Binder edits against 7,8-dihydroneopterin aldolase

The target is 7,8-dihydroneopterin aldolase from Bacteroidales.

Target sequence: MAMTTKIEVNGLRMQGYHGVFAQETRVGNLFSYDVEVIVPWLDAAGSDDISLTVSYADIVDVVREVNAEPSRLLEHLALRLRQALLGRFGEIEGGRVRVAKLTPPVAGSEMDSAAVVIEW

Starting minibinder: GKSKKEKAVEKLSDEDKKDYKKSKSVVKSYKKNVRLIVRLQAGDSDFSEEEKKEKAKELLKEMLKLYLEEELEEKNYDEGKIKLLELLIEEKLQ

All structures and binding effects here are computed rather than measured, and may be mistaken.

1. What do K22E, L40N, D46G and L66I do to the starting binder? Prediction: They are expected to enhance affinity, and this candidate becomes the running best. Binder Glu22 still rests against target Ala107 and Gly108, and binder Ile66 against target Ala22, Gln23 and Arg26. Binder Asn40 loses target Met14, Gly46 makes no lasting contact from its binder loop, and binder Asn33 gains a hydrogen bond to target Asn29. No single edit can take the credit.

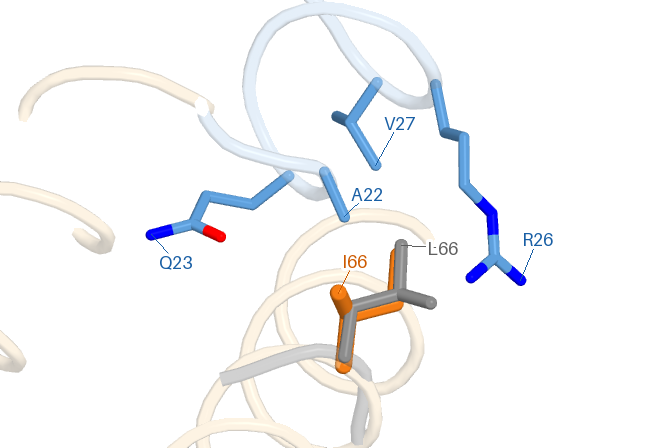
L66I beside target Ala22, Gln23 and Arg26, with the old side chain gray, the new one orange and target residues blue. The close-ups each come from a single predicted structure, whose polar contacts are dashed; some don't hold up in repeat predictions, and the text doesn't count them.

2. How do V26G, L36M and N40S fare? Prediction: Affinity is expected to fall sharply, and the edits are dropped. The binder can no longer be placed reliably. Its Val26 previously touched target Ala107, and its Leu36 lay against target Leu30 and Leu102. Glycine may both remove packing and loosen the binder's second helix.

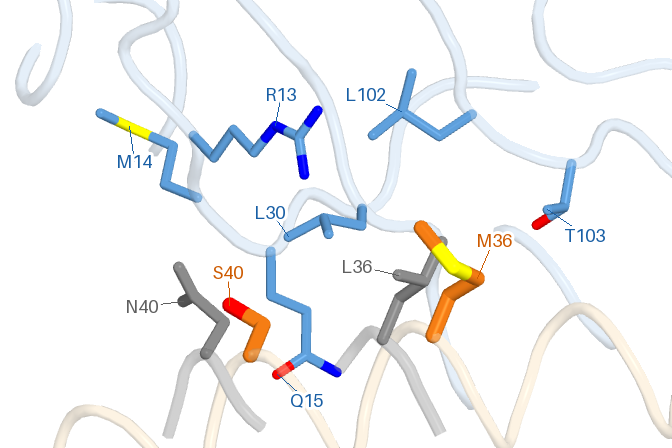
L36M and N40S near target Arg13, Leu30 and Leu102.

3. What about S25N, L36E and L59I? Prediction: This set is expected to reduce affinity greatly and is discarded. No dependable bound structure emerges. A charged glutamate plausibly suits target Leu30 and Leu102 poorly, and binder Ser25's hydrogen bond to the target Gly108 backbone is also at risk.

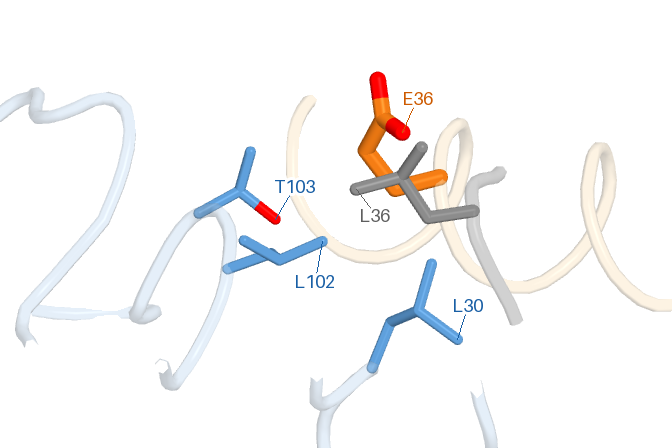
L36E beside target Leu30, Leu102 and Thr103.

4. What follows from E22Y, S25D, L36Q and I66L? Prediction: Reduced affinity is expected, so the running best stands. Binder Asp25 lacks serine's hydrogen bond and only grazes the target loop, while binder Gln36 keeps target Leu30 but loses Leu102. The salt bridge from binder Lys28 to target Glu110 also disappears.

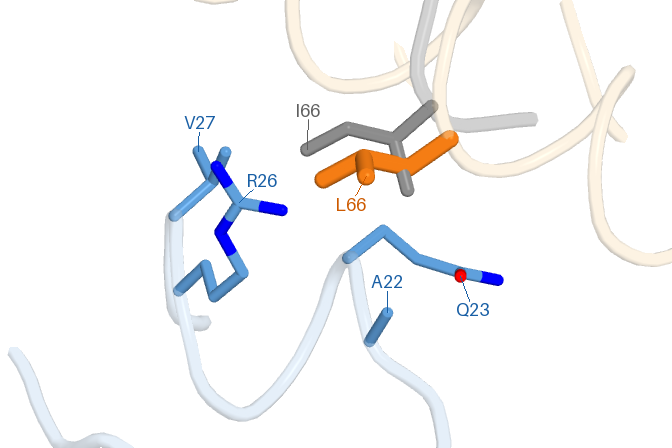
I66L beside target Ala22, Gln23 and Arg26.

5. What happens with Q41Y, M63A and I66A? Prediction: Affinity is expected to stay about level, and the edits are not kept. Binder Tyr41 gives up glutamine's hydrogen bond to target Gln15, and both alanines lose target Gln23. Binder Tyr30 finds new hydrogen bonds to the target backbone at Gln23 and Gly28, which may compensate.

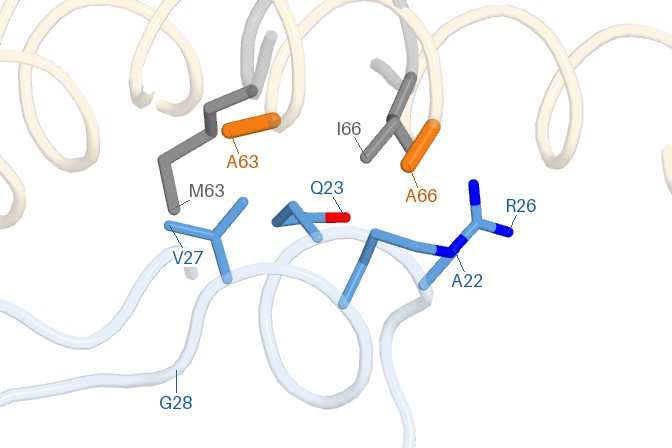
I66A and M63A near target Ala22, Gln23 and Val27.

6. How does the binder take E22T, V26Y, K32Y and M63W? Prediction: A large reduction in affinity is expected, ruling this candidate out. Aromatic rings may crowd the places where binder Val26, Lys32 and Met63 met target Ala107, Thr103 and Val27, but the modelled complex is too uncertain to tell.

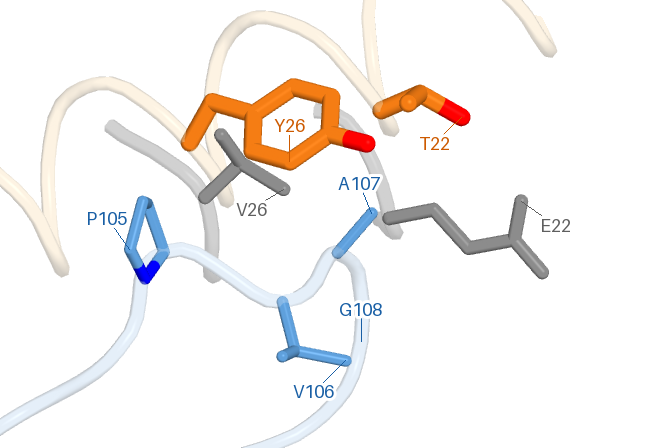
V26Y and E22T along target Pro105 to Gly108.

7. What comes of S25N, K28M and E69D? Prediction: Little change in affinity is expected, and the running best stays. Binder Asn25 touches target Gly108 without serine's hydrogen bond, and binder Met28 cannot form lysine's salt bridge to target Glu110. The contacts do not explain why these losses cost so little.

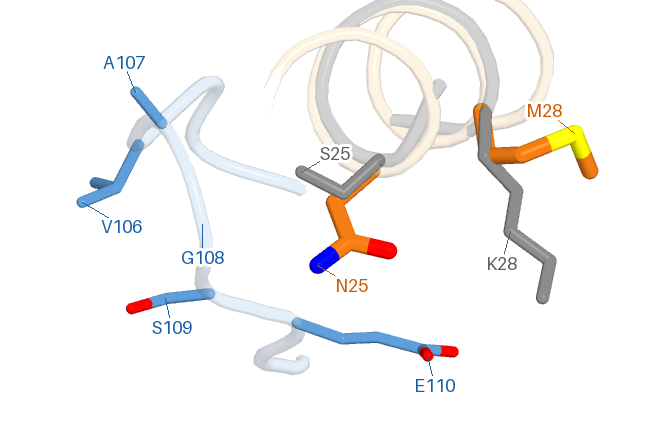
S25N and K28M near target Gly108 and Glu110.

8. Where do K28R, N33S and M63A lead? Prediction: Enhanced affinity is expected, and all three enter the running best. Binder Arg28 preserves the salt bridge to target Glu110. Binder Ser33 still hydrogen-bonds to target Asn29, loses the bond to target Gly28, and bonds through its own backbone to target Thr103. Binder Ala63 retains target Gln23 and Val27. Smaller side chains may let the helices settle closer.

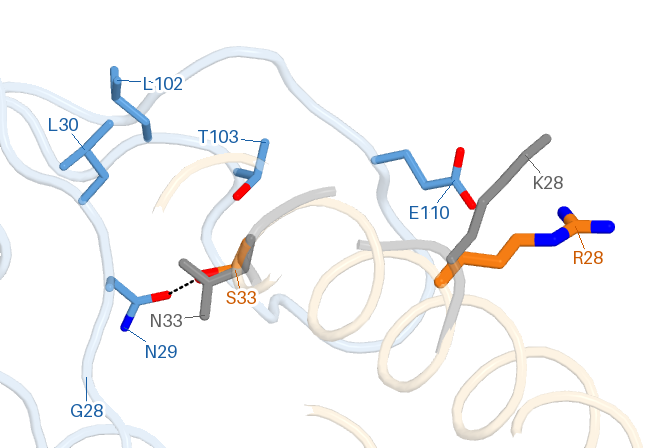
N33S and K28R near target Asn29, Thr103 and Glu110.

9. What do V26A, Q41T and I66F bring? Prediction: They are expected to reduce affinity and are left behind. Binder Ala26 no longer reaches target Pro105 and Ala107, and binder Thr41 loses the hydrogen bond to target Gln15. These losses may outweigh binder Phe66's added contact with target Val27.

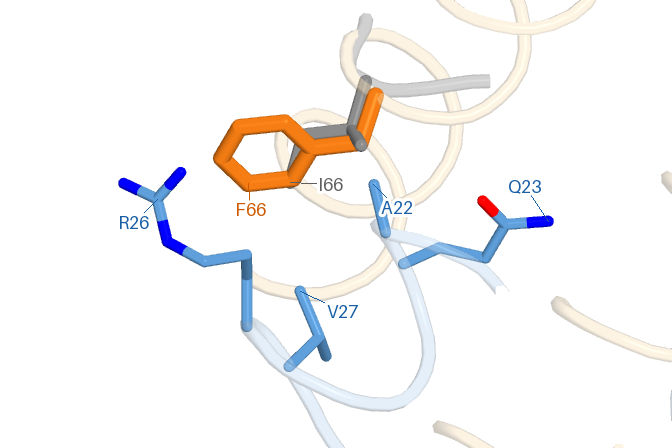
I66F beside target Gln23, Arg26 and Val27.

10. How about R28Y, K32E, L36R and E70K? Prediction: Affinity is expected to drop steeply, so none is kept. Binder positions 28 and 32 lose their salt bridges to target Glu110, and binder Arg36 brings positive charge near target Arg13. Binder Lys70 also lacks glutamate's hydrogen bond to the target Ala22 backbone. Mismatched charges are a likely cause.

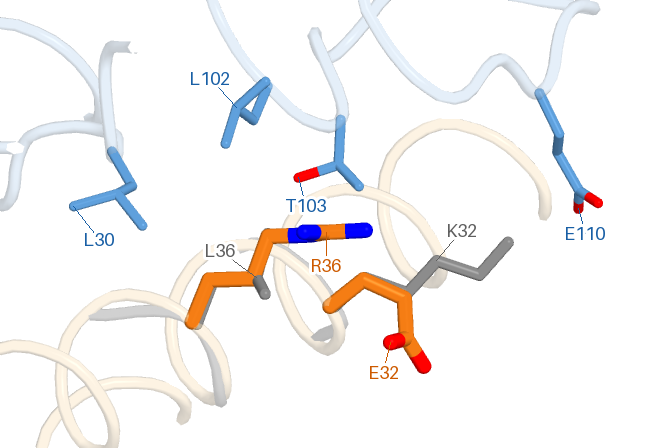
L36R and K32E near target Leu30, Leu102 and Glu110.

11. What is the effect of E22T, L36F and L59Y? Prediction: The candidate is expected to reduce affinity markedly and is set aside. Binder Phe36 adds target Thr103, and binder Tyr59 leans more fully on target Val27. However, binder Thr22 loses target Gly108 and binder Val26 loses target Pro105. The larger rings may shift the helix away from that loop.

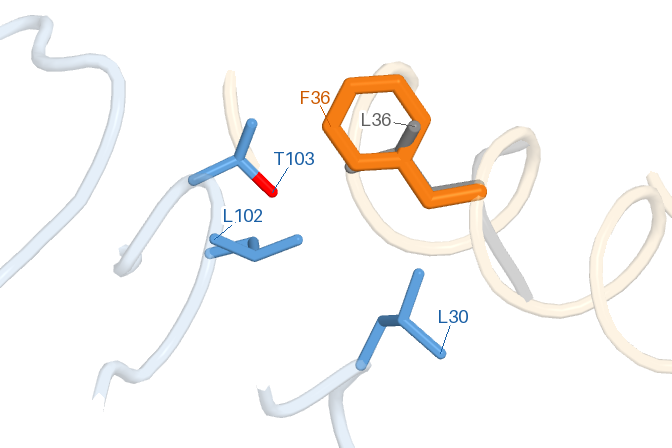
L36F beside target Leu30, Leu102 and Thr103.

12. How do S25M, V26T and L36T turn out? Prediction: Much lower affinity is expected, leaving the running best unchanged. Binder Thr26 takes over from position 25 in hydrogen-bonding to the target Gly108 backbone. Binder Thr36 bonds to target Thr103 but loses Leu102. The new polar contacts apparently cannot replace what is lost.

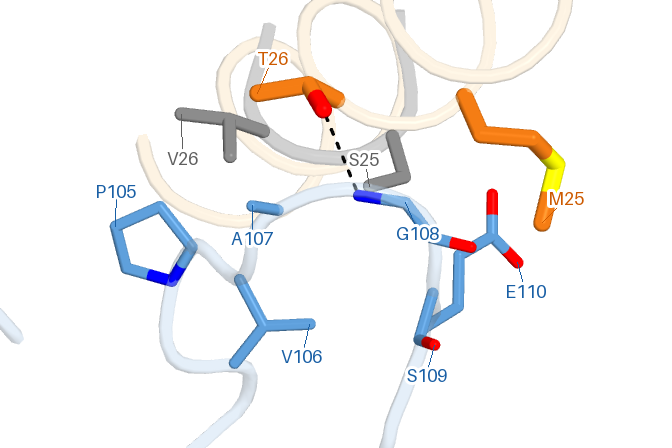
S25M and V26T along target Pro105 to Glu110.

13. What if the edits are Y30A, K32E and L36W? Prediction: They are expected to reduce affinity severely and are dropped. Binder Ala30 loses target Gln23 and Pro105, and binder Glu32 forfeits the salt bridge to target Glu110. Despite its size, binder Trp36 keeps target Leu30 but misses Leu102, suggesting that shape matters more than bulk here.

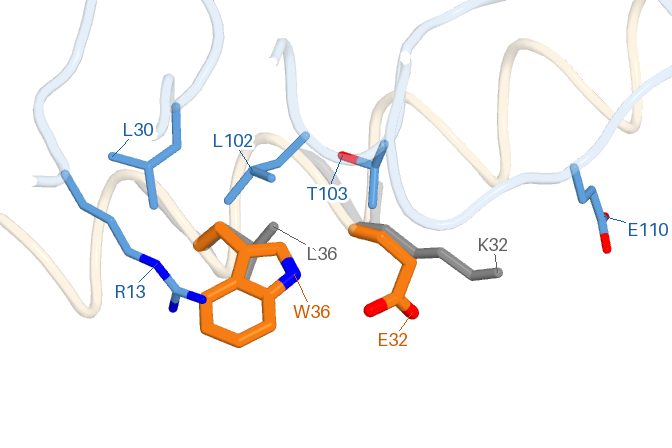
L36W and K32E near target Leu30, Leu102 and Glu110.

14. What results from N40P, L59V, A63M and E70H? Prediction: A heavy loss of affinity is expected, and the candidate goes no further. No trustworthy binding arrangement is found. Proline may disrupt the helix where binder Asn40 met target Leu30, and replacing binder Glu70 may cost its hydrogen bond to target Ala22.

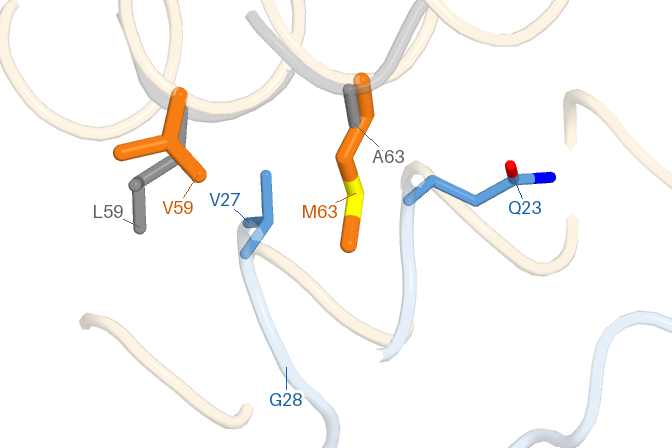
A63M and L59V near target Gln23, Val27 and Gly28.

15. How do Y30D, I37L, N40H and L84V compare? Prediction: They are expected to leave affinity much the same and are not adopted. Binder Asp30 trades contact with target Pro105 for a hydrogen bond to target Gln23. Binder Leu37 adds target Leu30, binder His40 adds target Arg13, and binder Val84 stays off the interface.

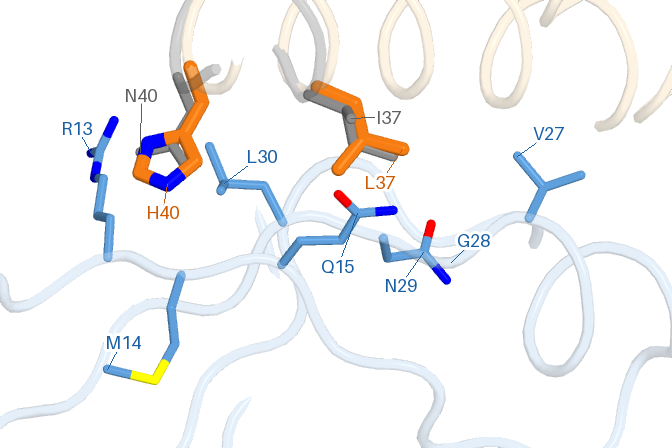
I37L and N40H near target Arg13, Gln15 and Leu30.

16. What happens with L36V, L59I and E62S? Prediction: Affinity is expected to be greatly reduced, so the running best holds. The binder's placement becomes uncertain. Valine may be too short to span target Leu30 and Leu102, and serine may miss target Val27, which binder Glu62 touched.

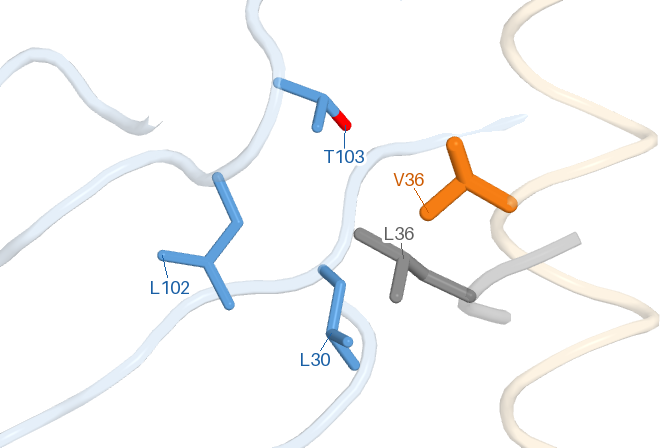
L36V beside target Leu30, Leu102 and Thr103.

17. What about R28K, Y30D and I66Y? Prediction: Together they are expected to enhance affinity, giving a new running best. Binder Lys28 keeps the salt bridge to target Glu110, and binder Asp30 again exchanges target Pro105 for a hydrogen bond to target Gln23. Binder Tyr66 retains isoleucine's contacts, reaches target Val27 and hydrogen-bonds to target Arg26. A ring with a polar tip may suit this mixed surface.

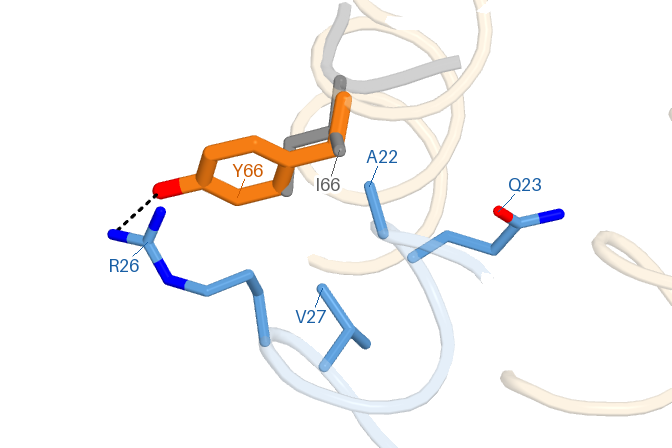
I66Y beside target Gln23, Arg26 and Val27.

18. What do G43E, S48T and Y66I do? Prediction: No appreciable change in affinity is expected, and the running best is retained. Neither loop edit makes lasting target contact. Binder Ile66 loses target Val27 and the hydrogen bond to target Arg26, while binder Asn40 and Glu70 lose bonds to the target backbone. Tyrosine alone therefore may not explain the previous gain.

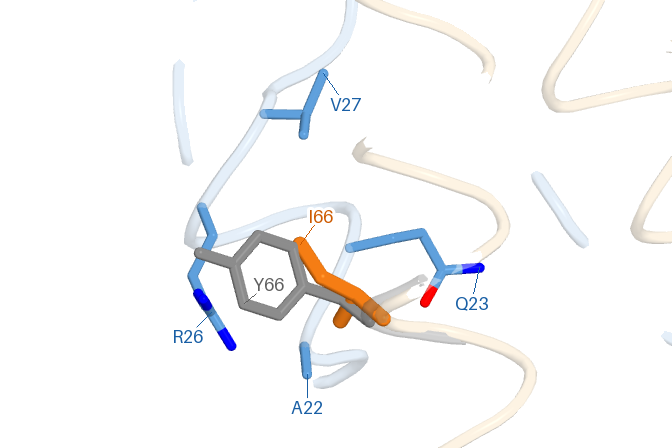
Y66I beside target Ala22, Arg26 and Val27.

19. How do S25A, V27L and Y66I fare? Prediction: They are expected to reduce affinity sharply and are rejected. Binder Ala25 lacks the hydroxyl that bonded to target Gly108, binder Leu27 stays clear of the target, and binder Lys32 loses its salt bridge to target Glu110. Y66I was just tolerated, which points toward the other edits, though candidate 7 lost the same serine bond at little cost.

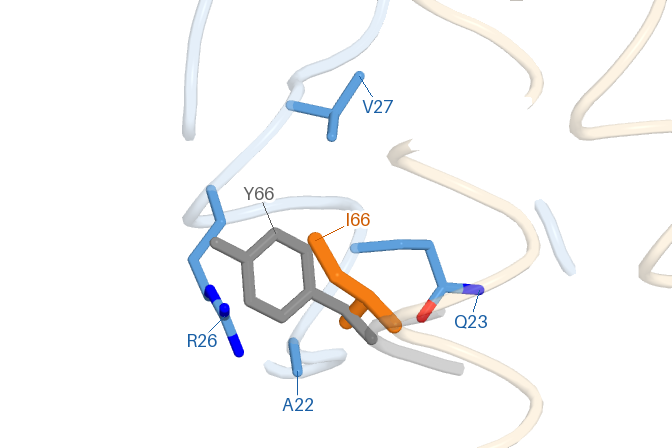
Y66I beside target Gln23, Arg26 and Val27.

The best design overall is candidate 17, which builds on candidates 1 and 8. Its interface is modelled with confidence, and its predicted affinity is far above that of the start.

Final sequence: GKSKKEKAVEKLSDEDKKDYKESKSVVKSDKKSVRLIVRNQAGDSGFSEEEKKEKAKELLKEALKYYLEEELEEKNYDEGKIKLLELLIEEKLQ

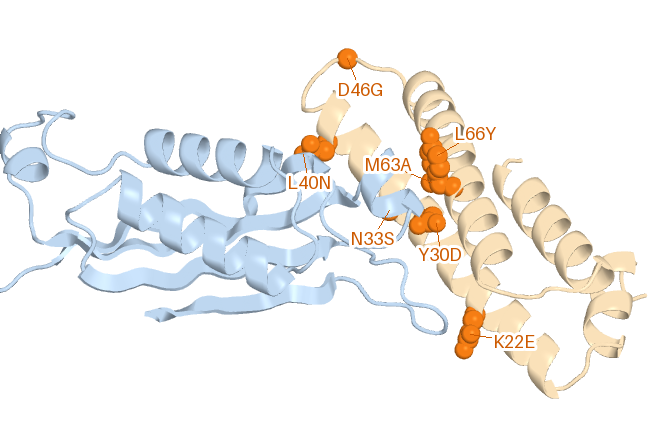
The whole final complex, with the target pale blue, the binder pale orange and side chains that differ from the start as orange spheres.

What does this target want from a binder? The predictions favor an interface carried by the binder's second and third helices. On the second, they favor leucine at position 36, against target Leu30 and Leu102. Every candidate replacing it fares worse, although each carries other edits too. Along the target loop from Pro105 to Glu110, they favor binder Ser25 for a backbone hydrogen bond, Val26 for compact nonpolar packing, and positive side chains at 28 and 32, though the charge at 28 appears dispensable. Polar binder residues Asp30, Ser33, Asn40 and Gln41 supply hydrogen bonds to target Gln23, Asn29, Arg13 and Gln15, respectively.

The third helix covers target Ala22, Gln23, Arg26 and Val27. Here alanine suffices at binder position 63, tyrosine or isoleucine serves at 66, and glutamate at 70 bonds to the target backbone. The predictions disfavor combinations that replace binder Leu36 or Val26, put negative charge at position 32, or place proline within the second helix.